Engineer: The target is the addiction module toxin RelE from Rhodobacterales: MELLMQIEGYTPLGERHETDELHMWVSQGLVDFLKAERLGANRKHVDKVVLTLGNLRRNGFRDLSNSTLFVPEGRFPAGRPGMADMAVYAAKSYQLRVYGGIVRIRGQSVFLCPEGTVKKQNKADQAQLKRVAKILGEYHER

The starting nanobody, numbered sequentially along its chain, is: EVQLVESGGGLVQAGGSLRLSCVASGITVRFSLLAWYRQPPGNERDWVATIYGTSTSYADSVKGRFTVSRDNAKNTLYLQMNSLEPEDTATYYCWDGGSAIWGQGTLVTVSS

Modelled complex:
């Protein structure tokens, strides 16, 4: 157990192992969302998205340019003057999306996932993507 | 706006070494997921290496010979290529994972 790896409002995705390439953290709101979606028609898709994130946690990022399961959604303002835009990524299965990005917290790179959605249209919700980027920017420290 | 500019390509003999550079603007290289790809003549673009945070990943064909790194002060990504083989001949591209933007590429030719 690492004393300094607490992120308020977030919990680690799955059991952490020494050999994991990436630290993955999910918000309580995202946990609640995924639990609710898992009780209905999206059960299979929740399991598939969680599996995709677990694989990234264990193995890190490789060839992403051709991925259909984990894709960039773009870069959006961090909401802080002088700070570079934050990249937002989606882990996808059918209409289900989990959004997150890479942030640096106390010298460690963390994949932080604030929100998910069930995508009802062809376009990703730009307001949601911008909100996610602002959240990532708030956690992204030195 | 994200821009990526590769350089350092050229002609090199088999067994030689070369270092490619990718100067970035509009992103912070330190905090970005960045990758090198290569496109051999007449072939598809192949993944070479990825860097994100403190971690790196490599395609099997280059593992042990190529090293991806960065210089945060210069906002620059590097690819150090050692023990080059004729099969490494390709146009090498820098790629930003966050924006899906490509650089224009730099040609590496490895002669036998």

Analyst: Every structure and binding outcome here is a prediction, with no experimental measurement behind it.

Engineer: The binder's Phe31, in CDR1, rests against the target's Arg104 and His140. Tell me whether Phe31Arg gains or loses affinity.

Analyst: It loses predicted affinity. Arg31 hydrogen-bonds to His140 but leaves Arg104. A positive charge probably sits poorly near the target's Arg104 and Arg142.

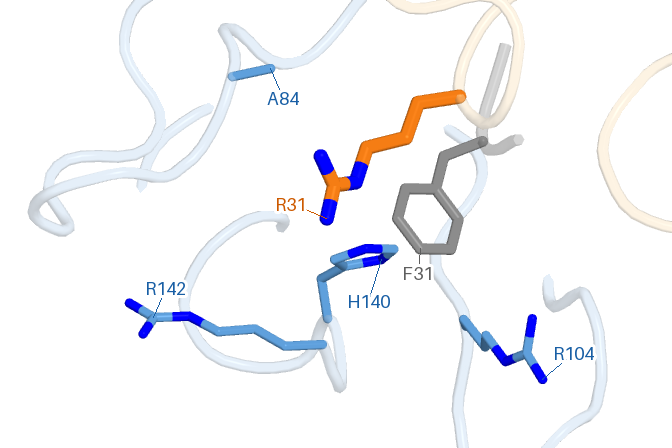
Phe31Arg near Arg104, His140 and Arg142, with the old side chain gray, the new one orange and target residues blue. These views use one predicted model apiece and draw its polar contacts as dashes; the text counts only contacts that most of the models share.

Engineer: Gly97 in CDR3 grazes the target's Pro72 and Tyr89. Does Gly97Trp cost us anything?

Analyst: Yes, a great deal of predicted binding. Tryptophan reaches the target's Phe61, Ser65, Phe70, Pro72 and Tyr89, but the nanobody docks differently, suggesting that the original arrangement has no room for it.

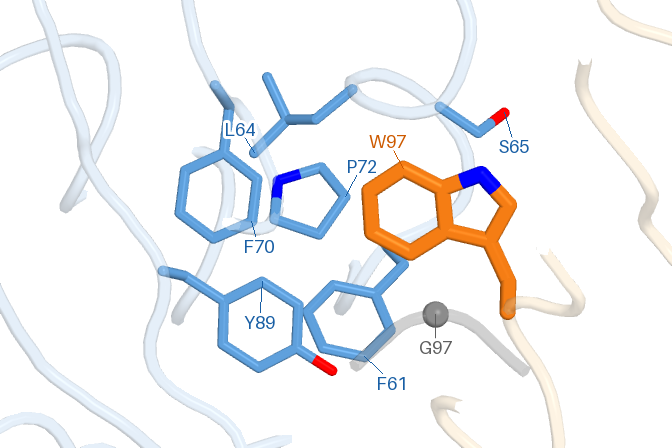
Gly97Trp with the target's Phe61, Phe70, Pro72 and Tyr89.

Engineer: Ser99, also in CDR3, brushes the target's Arg75. Should Ser99Thr be avoided?

Analyst: Yes, modelled binding drops. Threonine lies closer against Arg75, but the binder's Gly98 loses its backbone hydrogen bond to the target's Tyr89. The branched side chain may distort the loop.

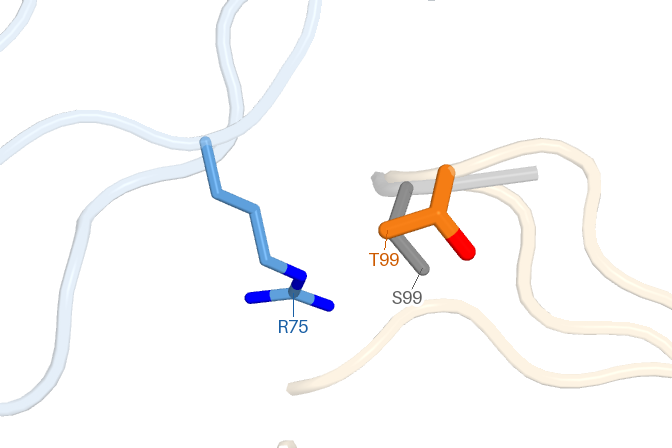
Ser99Thr beside the target's Arg75.

Engineer: Tyr52 in CDR2 lies against the target's Leu22 and Ile102. Does Tyr52Met gain or lose affinity?

Analyst: Predicted affinity falls sharply. Methionine keeps both contacts and adds the target's Phe61 and Phe111, while the binder's Leu33 trades Ile102 for Tyr89. Hydrophobic contact alone apparently cannot replace tyrosine.

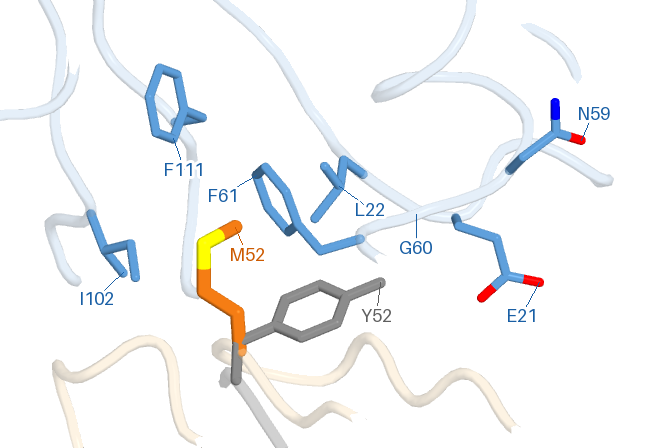
Tyr52Met among the target's Leu22, Phe61, Ile102 and Phe111.

Engineer: Ser55 in CDR2 hydrogen-bonds to the backbone of the target's Glu21. Is there a binding cost to Ser55Glu?

Analyst: Yes, computed binding weakens. Glu55 only skims the target's Glu21 and Ser109. Losing the hydrogen bond and bringing two acids together are the likely causes.

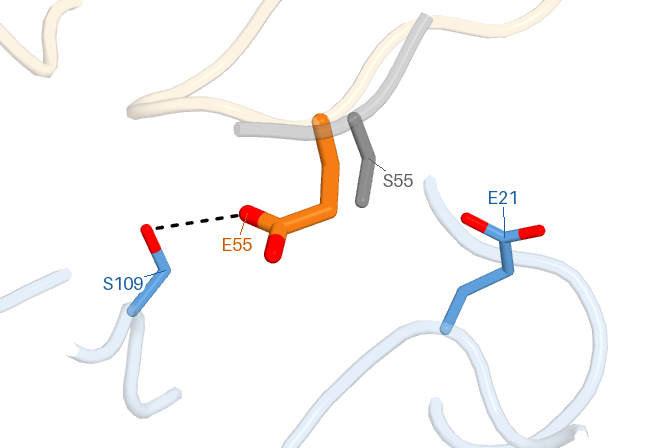
Ser55Glu near the target's Glu21 and Ser109.

Engineer: Asp96 in CDR3 forms a salt bridge with the target's Arg75. Should we avoid Asp96Glu?

Analyst: Not necessarily; it is predicted to be about neutral, and the parent stays. The bridge survives, and the binder's Ser99 gains a hydrogen bond to Arg75. Charge seems to matter more than length here.

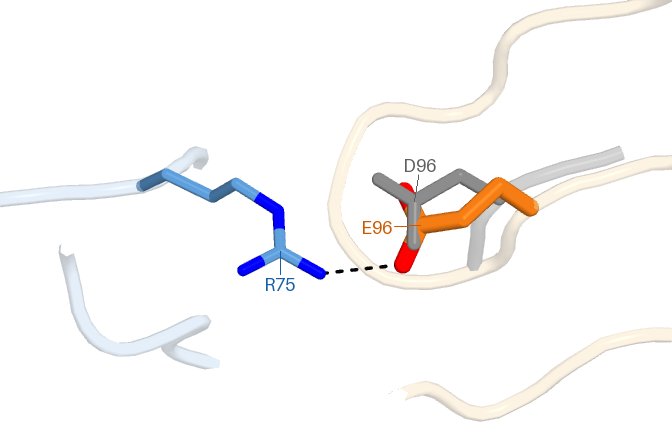
Asp96Glu beside the target's Arg75.

Engineer: Leu33 in CDR1 nestles among the target's Phe61, Leu64 and Ile102. Tell me which way Leu33Phe moves affinity.

Analyst: Far down, in the prediction. No reliable binding arrangement emerges, so new contacts cannot be assigned. The rigid ring may be too large for this hydrophobic patch.

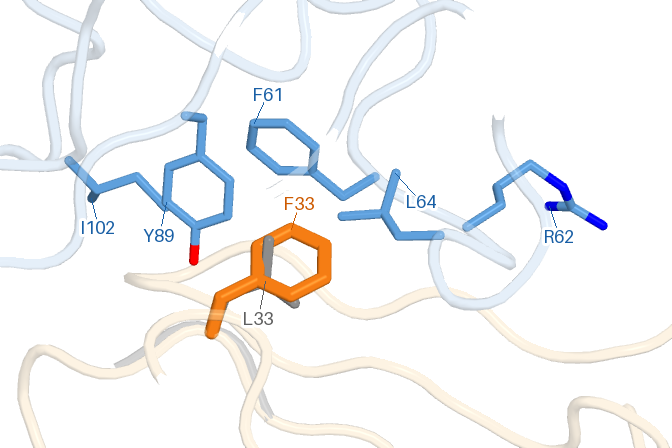
Leu33Phe laid onto the parent's pose, with the target's Phe61, Leu64 and Ile102.

Engineer: Back to Phe31, against the target's Arg104 and His140. Does Phe31Glu cost us binding?

Analyst: No, it gains predicted binding and becomes the parent. Glu31 touches and hydrogen-bonds to His140, and a like-charge encounter between the binder's Lys63 and the target's Arg62 disappears. Arg31 does both too, so neither explains the gain. This basic patch may prefer a residue that is neither aromatic nor positive.

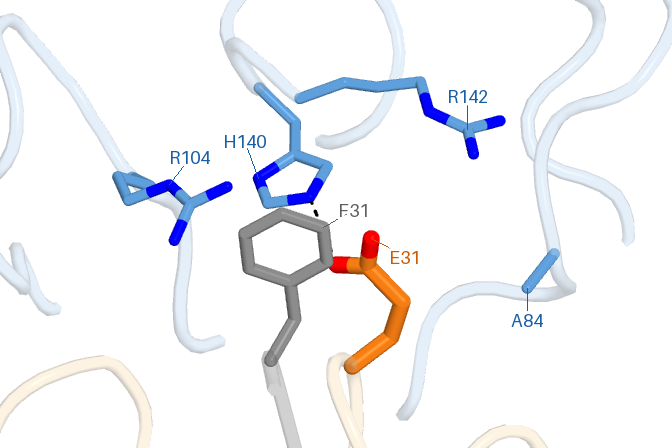
Phe31Glu near the target's Arg104, His140 and Arg142.

Engineer: Ser57 in CDR2 hydrogen-bonds to the target's Phe61 backbone and touches Arg62. Should Ser57Asp be avoided?

Analyst: Yes, predicted binding drops. Aspartate keeps the hydrogen bond but loses the Arg62 contact and sits near the target's Glu21, which probably repels it.

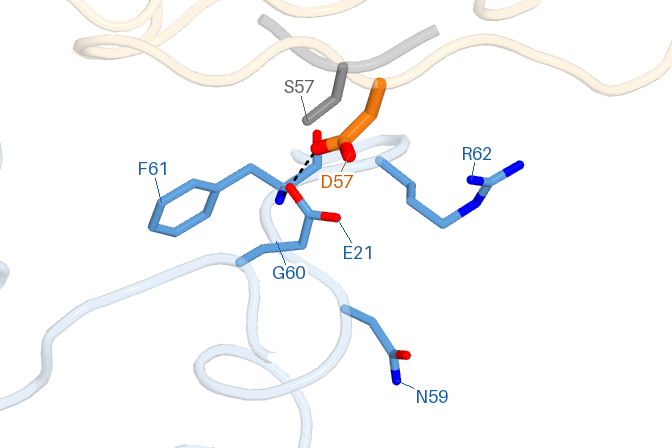
Ser57Asp with the target's Glu21, Phe61 and Arg62.

Engineer: Tyr58 in CDR2 hydrogen-bonds through its backbone to the target's Arg62. Does Tyr58Phe gain or lose affinity?

Analyst: It gains modelled affinity, so the parent now carries Phe31Glu and Tyr58Phe. Phe58 loses that bond and hardly reaches Arg62. The contacts do not explain the improvement.

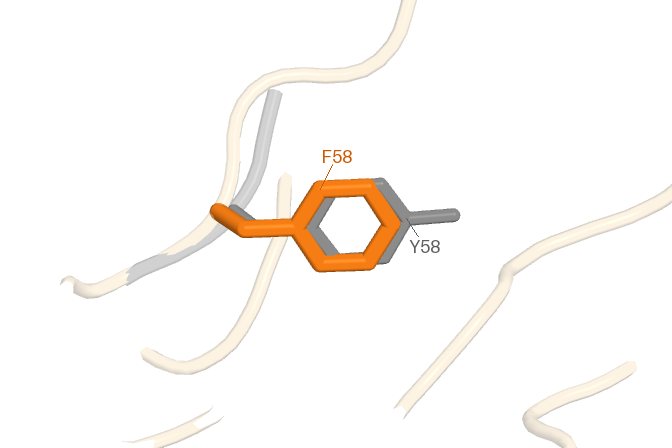
Tyr58Phe, with no target residue close enough to be drawn.

Engineer: Gly98 in CDR3 makes a backbone hydrogen bond to the target's Tyr89. Do we pay anything for Gly98Tyr?

Analyst: No, predicted binding roughly holds, and the parent is kept. The nanobody shifts, with Tyr98 meeting the target's Met83, Ala84, Met86 and His140 and hydrogen-bonding to the Ala84 and Ala87 backbones. Meanwhile the binder's Ile27 and Ser32 let go of Arg75, and its Leu33 leaves Leu64. Gains and losses seem to cancel.

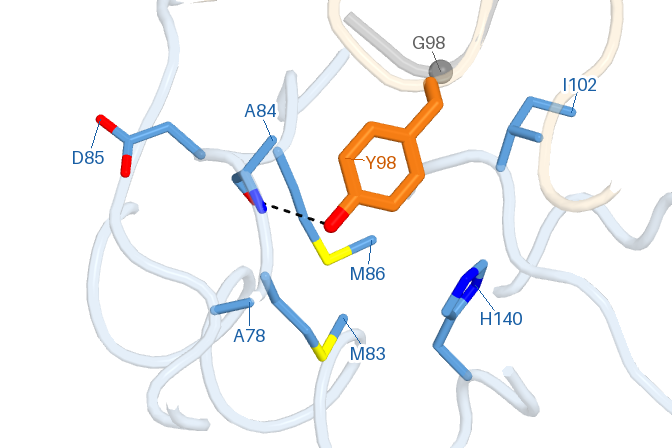
Gly98Tyr, with the old binder laid onto the new pose, near the target's Met83, Ala84, Met86 and His140.

Engineer: Ser32 in CDR1 hydrogen-bonds to the target's Arg75. Is Ser32His one to avoid?

Analyst: Yes, computed binding drops steeply. Histidine still bonds to Arg75 and also presses against it, but the binder's Glu31 loses its hydrogen bond to His140. The larger ring may crowd the loop.

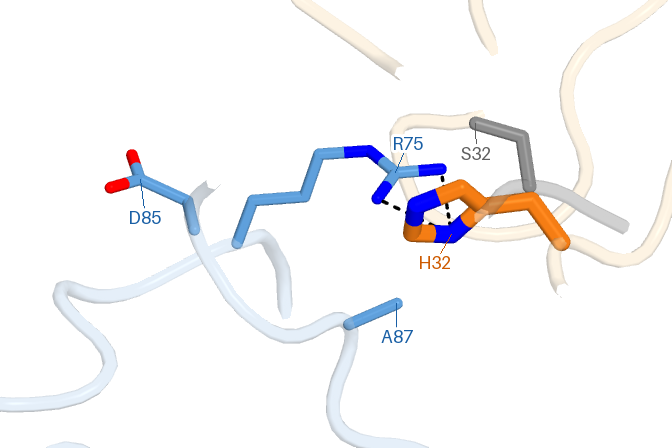
Ser32His with the target's Arg75, Asp85 and Ala87.

Engineer: In the current parent, Tyr52 contacts the target's Leu22, Gly60 and Phe61. Tell me whether Tyr52Phe gains or loses affinity.

Analyst: It loses a great deal of predicted affinity. The ring leaves Gly60 and picks up the target's Ile102 and Ser109. Both methionine and phenylalanine lack the hydroxyl, which suggests that it matters, though no hydrogen bond from it is evident.

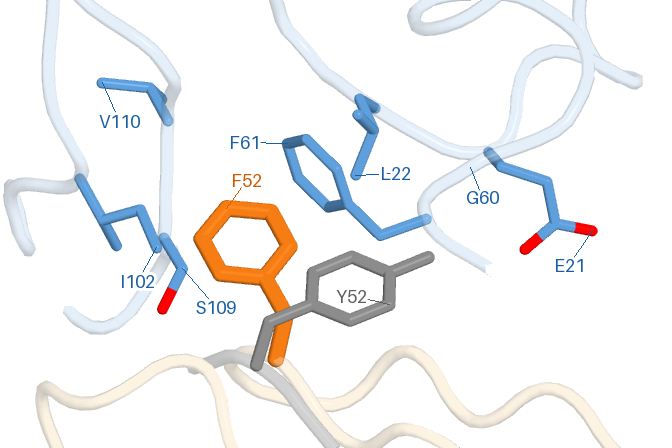
Tyr52Phe among the target's Leu22, Gly60, Phe61, Ile102 and Ser109.

Engineer: Thr50 in CDR2 touches the target's Phe61 and hydrogen-bonds to the Arg62 backbone. Does Thr50Arg cost us anything?

Analyst: Yes, modelled binding is much weaker. Arginine forms a salt bridge with the target's Glu21 and bonds to the Phe61 backbone instead, but the binder's Leu33 loses Leu64 and Ile102. The long side chain probably disrupts that hydrophobic packing.

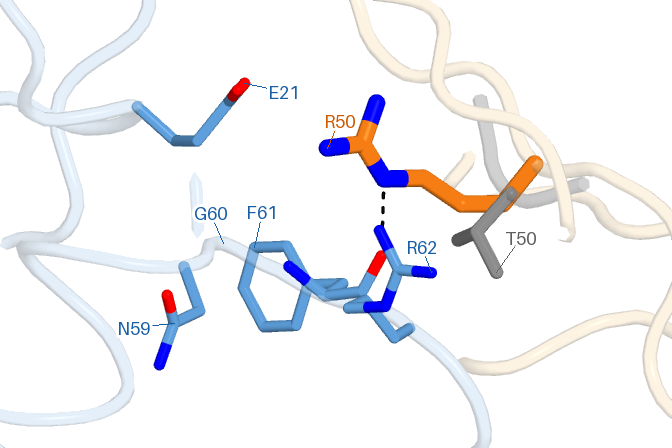
Thr50Arg with the target's Glu21, Phe61 and Arg62.

Engineer: Glu31 touches and hydrogen-bonds to the target's His140. Should Glu31Gly be avoided?

Analyst: Not necessarily; it is about neutral in the prediction, and the parent stays. Glycine makes no lasting target contact, so the His140 bond looks dispensable. The earlier gain may owe more to removing phenylalanine than to adding an acid.

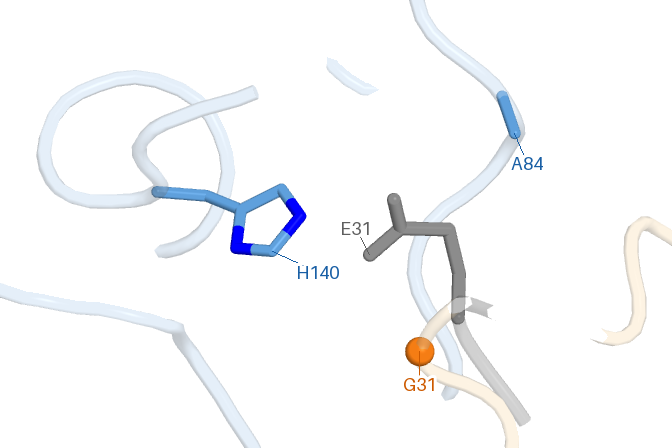
Glu31Gly near the target's Ala84 and His140.

Engineer: Which design comes out best overall?

Analyst: The one with Phe31Glu and Tyr58Phe, predicted to bind far better than the start, with a confidently modelled interface: EVQLVESGGGLVQAGGSLRLSCVASGITVRESLLAWYRQPPGNERDWVATIYGTSTSFADSVKGRFTVSRDNAKNTLYLQMNSLEPEDTATYYCWDGGSAIWGQGTLVTVSS

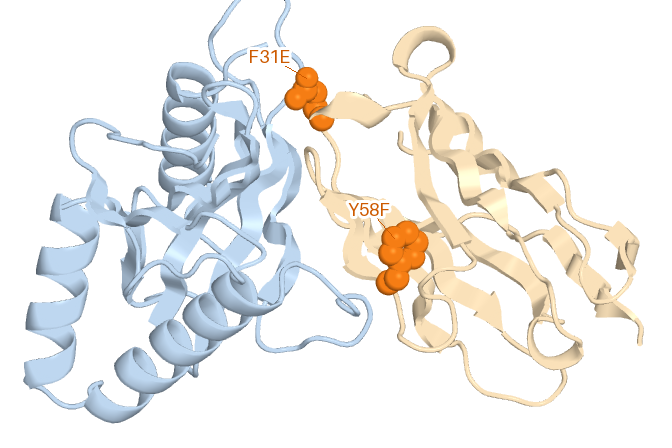
The final complex, with the target pale blue, the binder pale orange and the side chains at Phe31Glu and Tyr58Phe as orange spheres.

Engineer: What does this target want from a binder?

Analyst: The predictions favor a close fit along the target's loop from Gly60 to Ser65. The binder supplies leucine at 33 against Phe61, Leu64 and Ile102, tyrosine at 52 against Leu22, Gly60 and Phe61, and small, neutral hydrogen-bonding residues at 50 and 57. Its Tyr37, Trp47, Trp95 and Trp102 also line that loop, though no substitution tests them.

At the target's Arg75, the models favor an acid at binder position 96 and serine at 32. Elsewhere on the binder they prefer glutamate or glycine at 31, phenylalanine at 58, glycine at 97 and serine at 99, while 98 tolerates tyrosine.

They disfavor extra bulk at 32, 33, 50 and 97, arginine at 31, loss of the tyrosine at 52, and acids at 55 or 57 near the target's Glu21. Added contacts tend not to improve predicted binding when they disturb the existing fit.